# Fitting a minibinder to an ESAT-6-like protein

The target, an ESAT-6-like protein from Lawsonella, presents a long, mostly helical surface where nonpolar side chains lie among polar and charged ones. A binder must shield the oily parts from water without crowding them or burying an unpaired charge. The candidate here is a 74-residue minibinder with two helices. All structures and binding effects below are computed, not measured.

Target sequence: MVALNTQTDTMATAANHVVDIAQHVQQEMNGLQMRLGSLDAAWQGSAKMAFDQLMVRWQDAGRHLNESLNSIAETIRANSVAYQASQDDHLAQLNTLNI

Starting binder sequence: MSEEAYERFEELFRRVRDRAEGYFEDLFEALEIFGEASGATEGYDELRERAHDLWEERFLPLEKEFLEELAKYL

Predicted structure:
Amino acid sequence: MVALNTQTDTMATAANHVVDIAQHVQQEMNGLQMRLGSLDAAWQGSAKMAFDQLMVRWQDAGRHLNESLNSIAETIRANSVAYQASQDDHLAQLNTLNI
Amino acid sequence: MSEEAYERFEELFRRVRDRAEGYFEDLFEALEIFGEASGATEGYDELRERAHDLWEERFLPLEKEFLEELAKYL
């Protein structure tokens, strides 16, 4: 019982940790974009257009990473739910036998 | 773009990479703990591979690709 609850808590903690990592990675990538933008006095003409296109690609990469990390978190949560349901079925079966 | 500005971009990208590396190391550790605690070896292996692919194939190349593209405008 205690060991099973600890495993479920670890799974939930891992999922929340992955979501937190996704947020931090996104914040770091957004922060880079802002810092590069603050140097924009050096960006003129065609160089500025190329830089803006690079920043669109940077934003798309960040969105993809965030979505993928959140997908990993959802997979952890789904496994945790399935694991808990399996343990609950075992407990229910044991209770039935004790009737 | 000046060589000096390019070097500032390189340092900014390096700082982001170093911070992200710390977060991904925490991710790998969390997934190791998850695998051991759950006994779900196949689930752990899949999640570890996905996380490794995100780091190795998505994140690590970003600095190189963007700096190489920026260098075309020196």

Mutations are always in the binder. Each mutant is built from and compared with the working design, the best so far.

## Y23E and Y73L

Is the prediction a gain, a loss or no change from Y23E with Y73L?

Result: A large loss. Binder Y23, in helix 1, lies against target H24 and V25, while Y73, in helix 2, covers target A47 and A50. The mutant has no reliable modelled placement. Losing aromatic surface may be the cause, but neither mutation can be singled out.

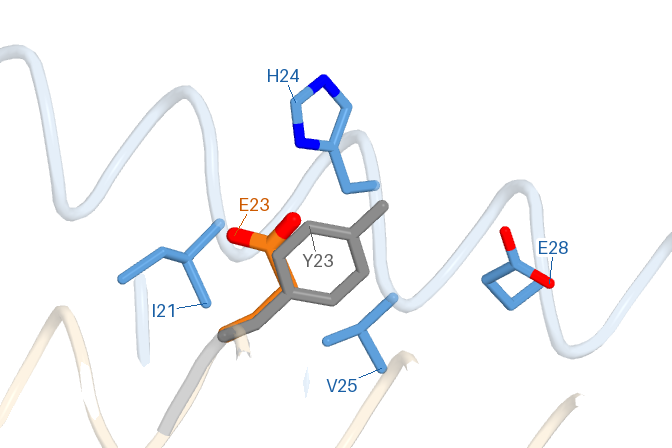
Y23E beside target I21, H24, V25 and E28, with the old side chain gray, the new one orange and target residues blue. In every panel, a dashed line is a polar contact in that particular model; the discussion ignores those that don't recur across predictions.

## R8K and F66I

Is the predicted effect of R8K with F66I on affinity enhancing, neutral or detrimental?

Result: Strongly detrimental. Binder R8 only grazes target L39, whereas F66, in helix 2, rests on target L54, R57 and W58. No dependable complex emerges. The lost ring is a plausible cause, though the mutations are not tested separately.

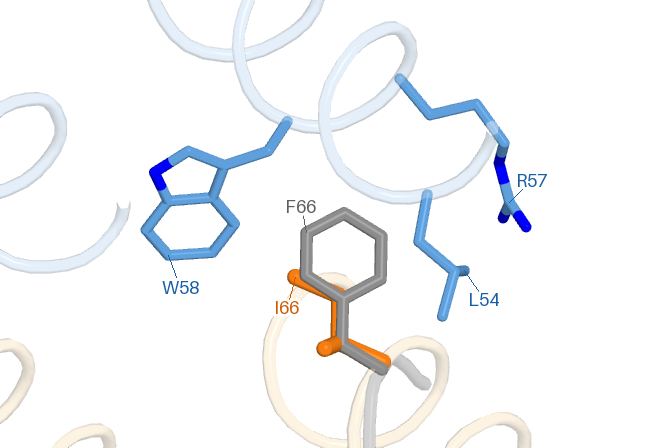
F66I, overlaid on the earlier pose, with target L54, R57 and W58.

## R19W

Is R19W an upgrade over the working design?

Result: No, it is a large predicted downgrade. Binder R19, in helix 1, lies along target E28 and forms a salt bridge with it. Tryptophan is bulky and cannot supply that charge, which may be why the mutant's placement is uncertain.

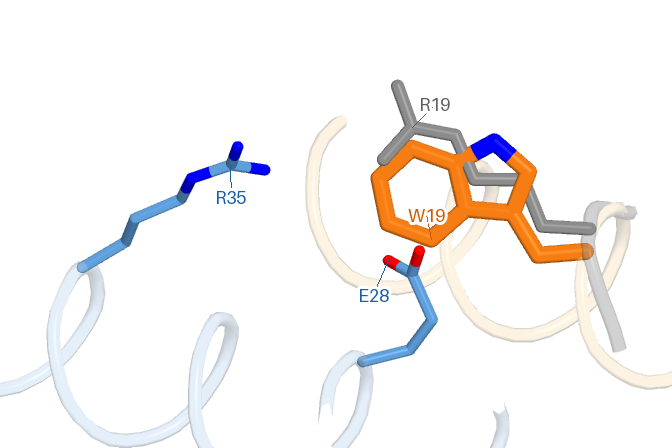
R19W with target E28 and R35.

## R50N

Would R50N likely compromise the binder's hold?

Result: Yes, the predicted hold is much weaker. Binder R50, in helix 2, hydrogen-bonds to target S71 and leans on target I72. Asparagine is probably too short to do both, though there is no trustworthy mutant complex to inspect.

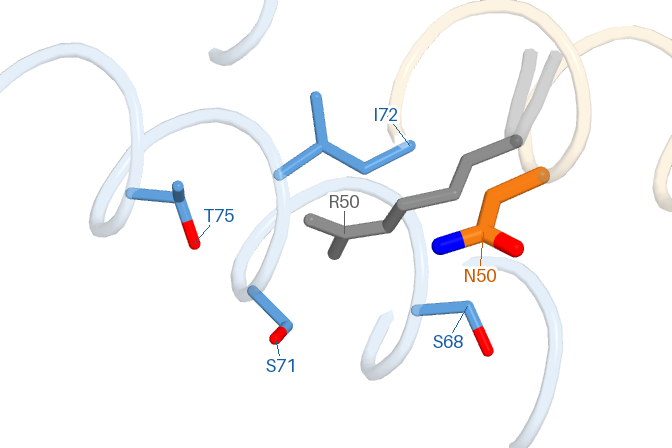
R50N with target S68, S71, I72 and T75.

## A37N

Could you say whether A37N is likely to hurt the interaction?

Result: Yes, it is predicted to hurt badly. Binder A37, late in helix 1, sits against target T10. The mutant finds no convincing position, suggesting that this spot has little room for a larger, polar group.

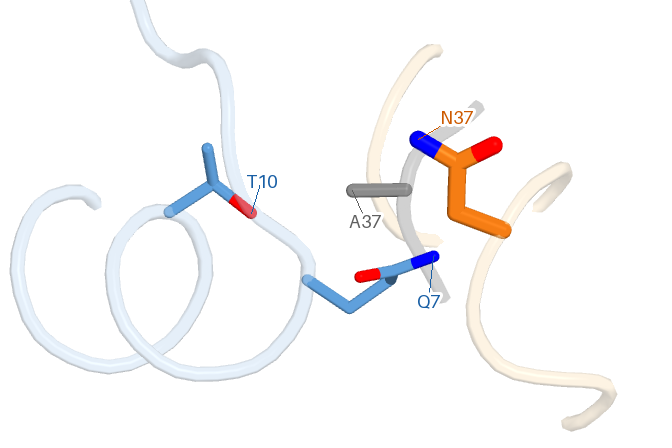
A37N with target Q7 and T10.

## L27F

Gain, loss or no change from L27F?

Result: A large predicted loss. Binder L27, in helix 1, nestles among target V18, I21 and L69. Phenylalanine is also nonpolar, yet the binding arrangement becomes uncertain. Its rigid ring may fit poorly among these branched side chains.

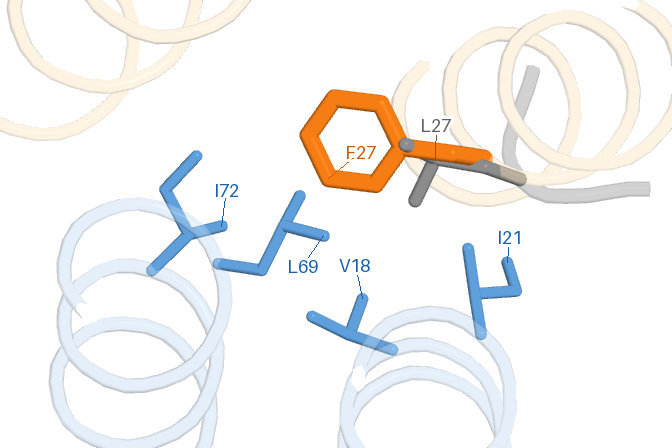
L27F with target V18, I21, L69 and I72.

## F59S

How would you classify F59S for affinity: enhancing, neutral or detrimental?

Result: Detrimental, by prediction. Binder F59, in helix 2, meets target M29, and aromatic rings pair well with methionine. Small, polar serine presumably gives up that packing, and the mutant cannot be placed reliably.

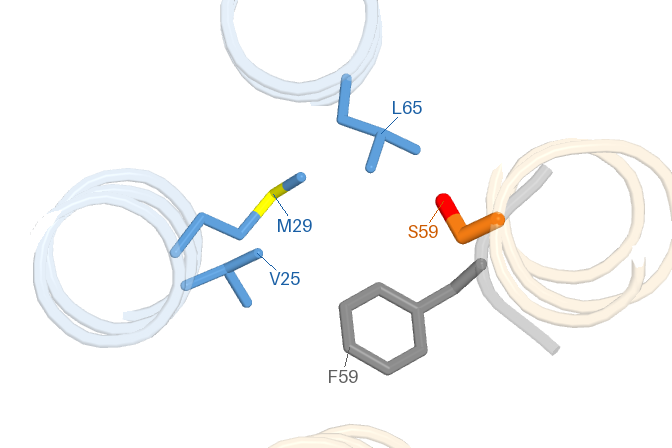
F59S, overlaid on the earlier pose, with target V25, M29 and L65.

## A51G and F59T

Is A51G with F59T an upgrade for binding?

Result: No, the computed downgrade is large. Binder A51 only brushes target I72, and F59 covers target M29; the mutant's contacts are uncertain. Glycine may loosen helix 2 on top of the ring's loss, but threonine is not serine, so the steeper fall cannot be assigned to A51G.

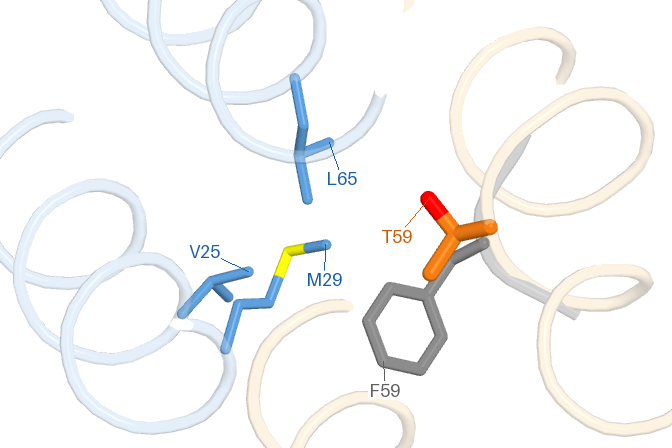
F59T with target V25, M29 and L65.

## L31A

Would L31A likely loosen the binder's grip?

Result: Yes, severely, according to the prediction. Binder L31, in helix 1, scarcely reaches target I76, yet the alanine mutant yields no credible complex. So light a contact does not explain the loss; leucine may also support the binder's own fold.

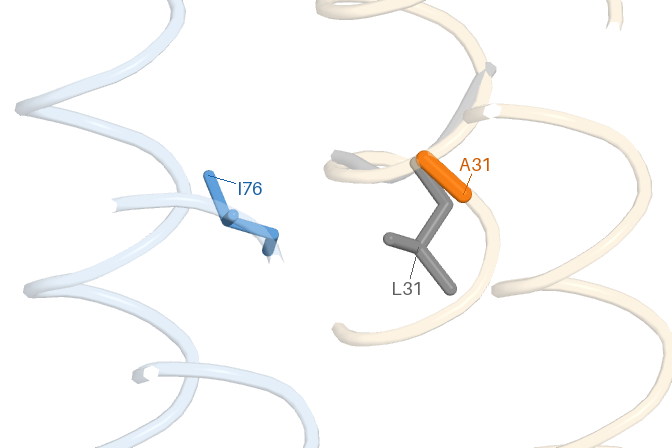
L31A, overlaid on the earlier pose, with target I76.

## F9I and F34I

Can you tell whether F9I with F34I is likely to harm the interaction?

Result: No harm is predicted; the pair should help greatly. Both sit in helix 1. Binder I9 keeps the contacts of F9 with target L36 and W43 but drops L39. Binder F34 touches target M11, I76 and N79, whereas I34 meets target A14 and I76.

Elsewhere, binder L12 gains target L36, and binder Y44 forms a hydrogen bond to target N79. Binder M1 leaves target W43, and binder R50 leaves target I72. The smaller nonpolar side chains may let the helices seat better, though neither earns the credit alone. This mutant becomes the working design.

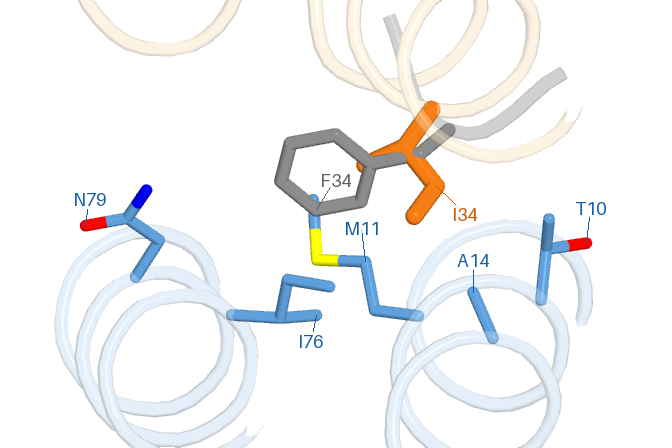
F34I with target T10, M11, A14, I76 and N79.

## L12K and F66V

Do L12K and F66V bring a gain, a loss or no change?

Result: A large computed loss. In the working design, binder L12 contacts target R35 and L36, and binder F66 contacts target F51, L54 and M55. The mutant sits differently, with K12 on target I72 and T75 and V66 on target V18. Positive charge near target R35, reduced bulk at binder position 66, or both may disfavor the original arrangement.

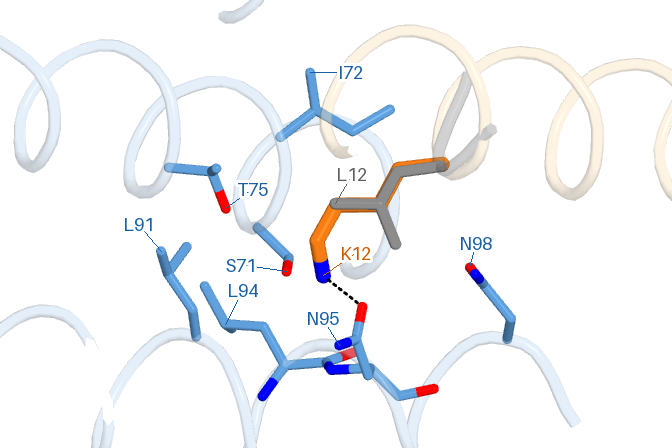
L12K, with the old binder overlaid on the new pose, near target S71, I72, T75, L91, L94, N95 and N98.

## F13E and L54Y

Is F13E with L54Y enhancing, neutral or detrimental for affinity?

Result: Highly detrimental in the prediction. Binder F13, in helix 1, fits against target L32, L36 and W58, and binder L54, in helix 2, against target L65, S68 and L69. The mutant has no well-defined placement. Glutamate may bury a charge and tyrosine may crowd its neighbors, but their shares are unknown.

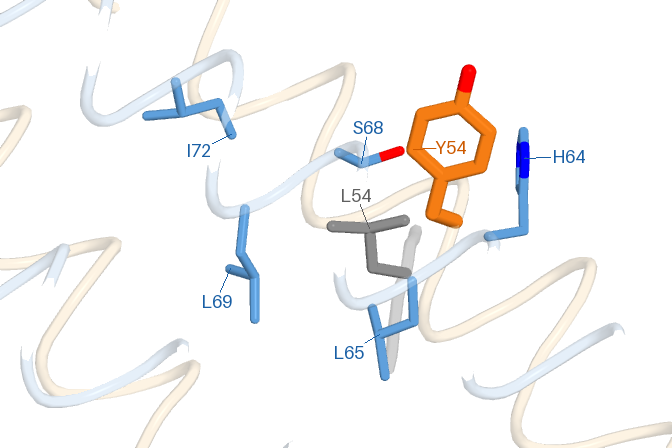
L54Y with target H64, L65, S68, L69 and I72.

## F13R

Does F13R upgrade the working design?

Result: No, it is a steep predicted downgrade. Where binder F13 engages target L32, L36 and W58, arginine merely skims L32. Binder R50 regains target I72, but binder L12, Y44 and L62 lose their links to target L36, N79 and A61, respectively, the middle one a hydrogen bond. As F13E also suggests, this oily patch seems ill suited to charge.

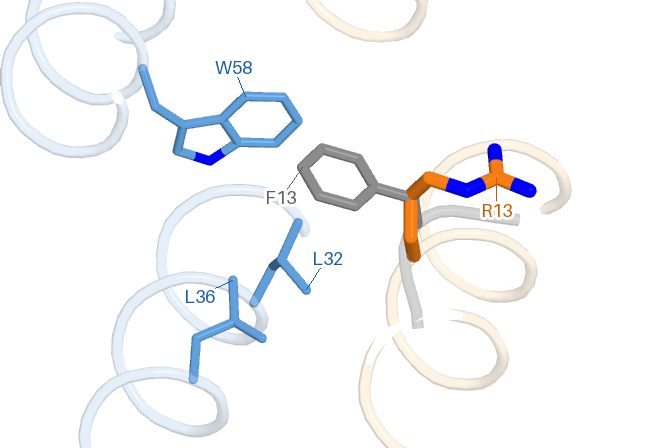
F13R with target L32, L36 and W58.

## L70A and Y73L

Would L70A with Y73L likely compromise the hold?

Result: Yes, it is expected to weaken. Near the end of helix 2, binder L70 touches target W43 and L54, while A70 makes no lasting contact. Binder Y73 spans target S46, A47 and A50, while L73 meets target W43 and A50. Binder F24 picks up target L69, apparently too little to offset the combined loss of bulk.

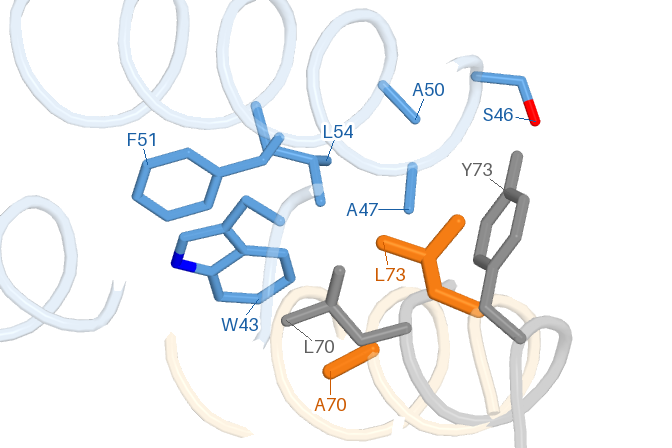
Y73L and L70A with target W43, S46, A47, A50, F51 and L54.

## R15E

Could you say whether R15E is likely to hurt binding?

Result: No, it is predicted to help. Binder R15, in helix 1, holds a positive charge near target R35, whereas E15 forms a salt bridge with it. Turning repulsion into attraction probably explains the gain, even though binder R19 now lies near the same arginine. R15E joins the working design.

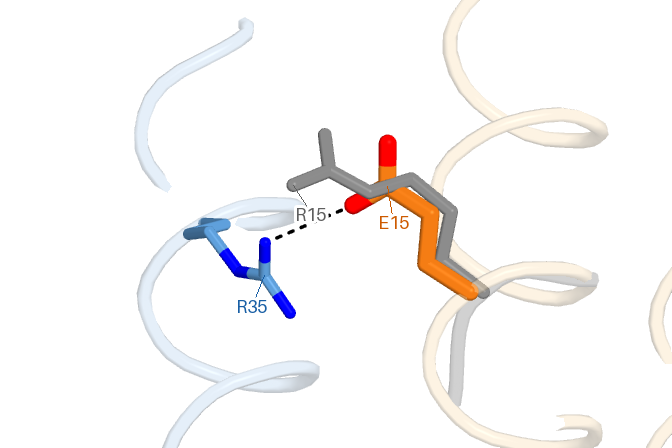
R15E with target R35.

## L47F

Gain, loss or no change from L47F?

Result: A large modelled loss. Binder L47, in helix 2, rests on target I72 and T75, but F47 keeps only T75. Binder L31 also loses target I76, and binder R50 loses its hydrogen bond to target S71. The ring may wedge the surfaces apart.

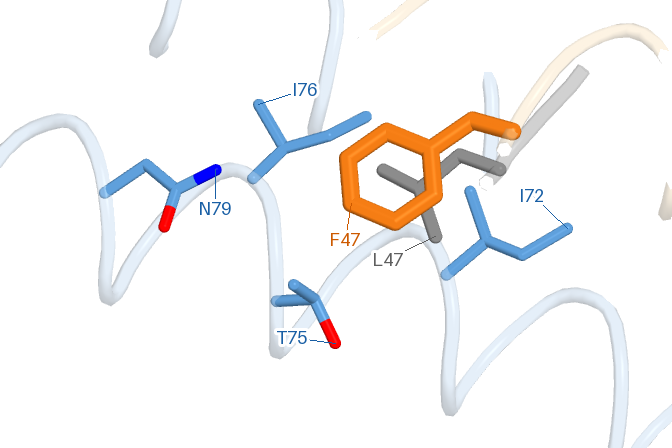
L47F with target I72, T75, I76 and N79.

## L27A

Should L27A be classed as enhancing, neutral or detrimental?

Result: Strongly detrimental to predicted affinity. Binder L27 now contacts target V18, while A27 touches target I21 instead. Binder M1 also shifts from target A42 to W43. Since phenylalanine fares badly too, this position appears to need leucine's intermediate size.

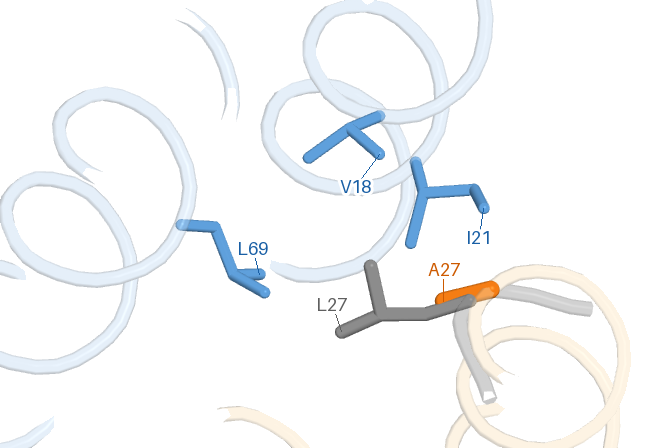
L27A with target V18, I21 and L69.

## The design with F9I, R15E and F34I

The best design overall carries these three mutations and is predicted to bind far better than the start.

Final sequence: MSEEAYERIEELFREVRDRAEGYFEDLFEALEIIGEASGATEGYDELRERAHDLWEERFLPLEKEFLEELAKYL

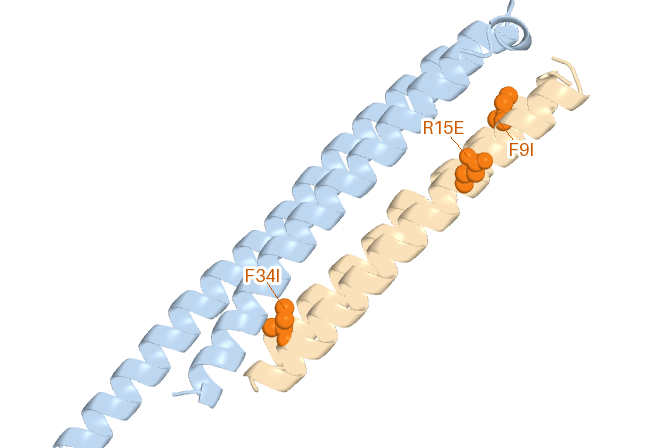
The whole final complex, with the target pale blue, the binder pale orange and side chains that differ from the start as orange spheres.

## What this target wants

The predictions favor a long nonpolar face with carefully sized side chains. Single mutations support aromatic rings at binder positions 13 and 59, leucines at 27, 31 and 47, and a small residue at 37. Paired mutations, which are weaker evidence, favor isoleucines at 9 and 34 and keeping binder L12, Y23, L54, F66, L70 and Y73.

Among polar contacts, they favor an acid at binder position 15 facing target R35, arginine at 19 facing target E28, and a long hydrogen-bond donor at 50 reaching target S71. They disfavor charge against the target's L32, L36 and W58 patch, a positive residue at binder position 15, phenylalanine at 27 or 47, and trimming the leucines at 27 or 31 to alanine.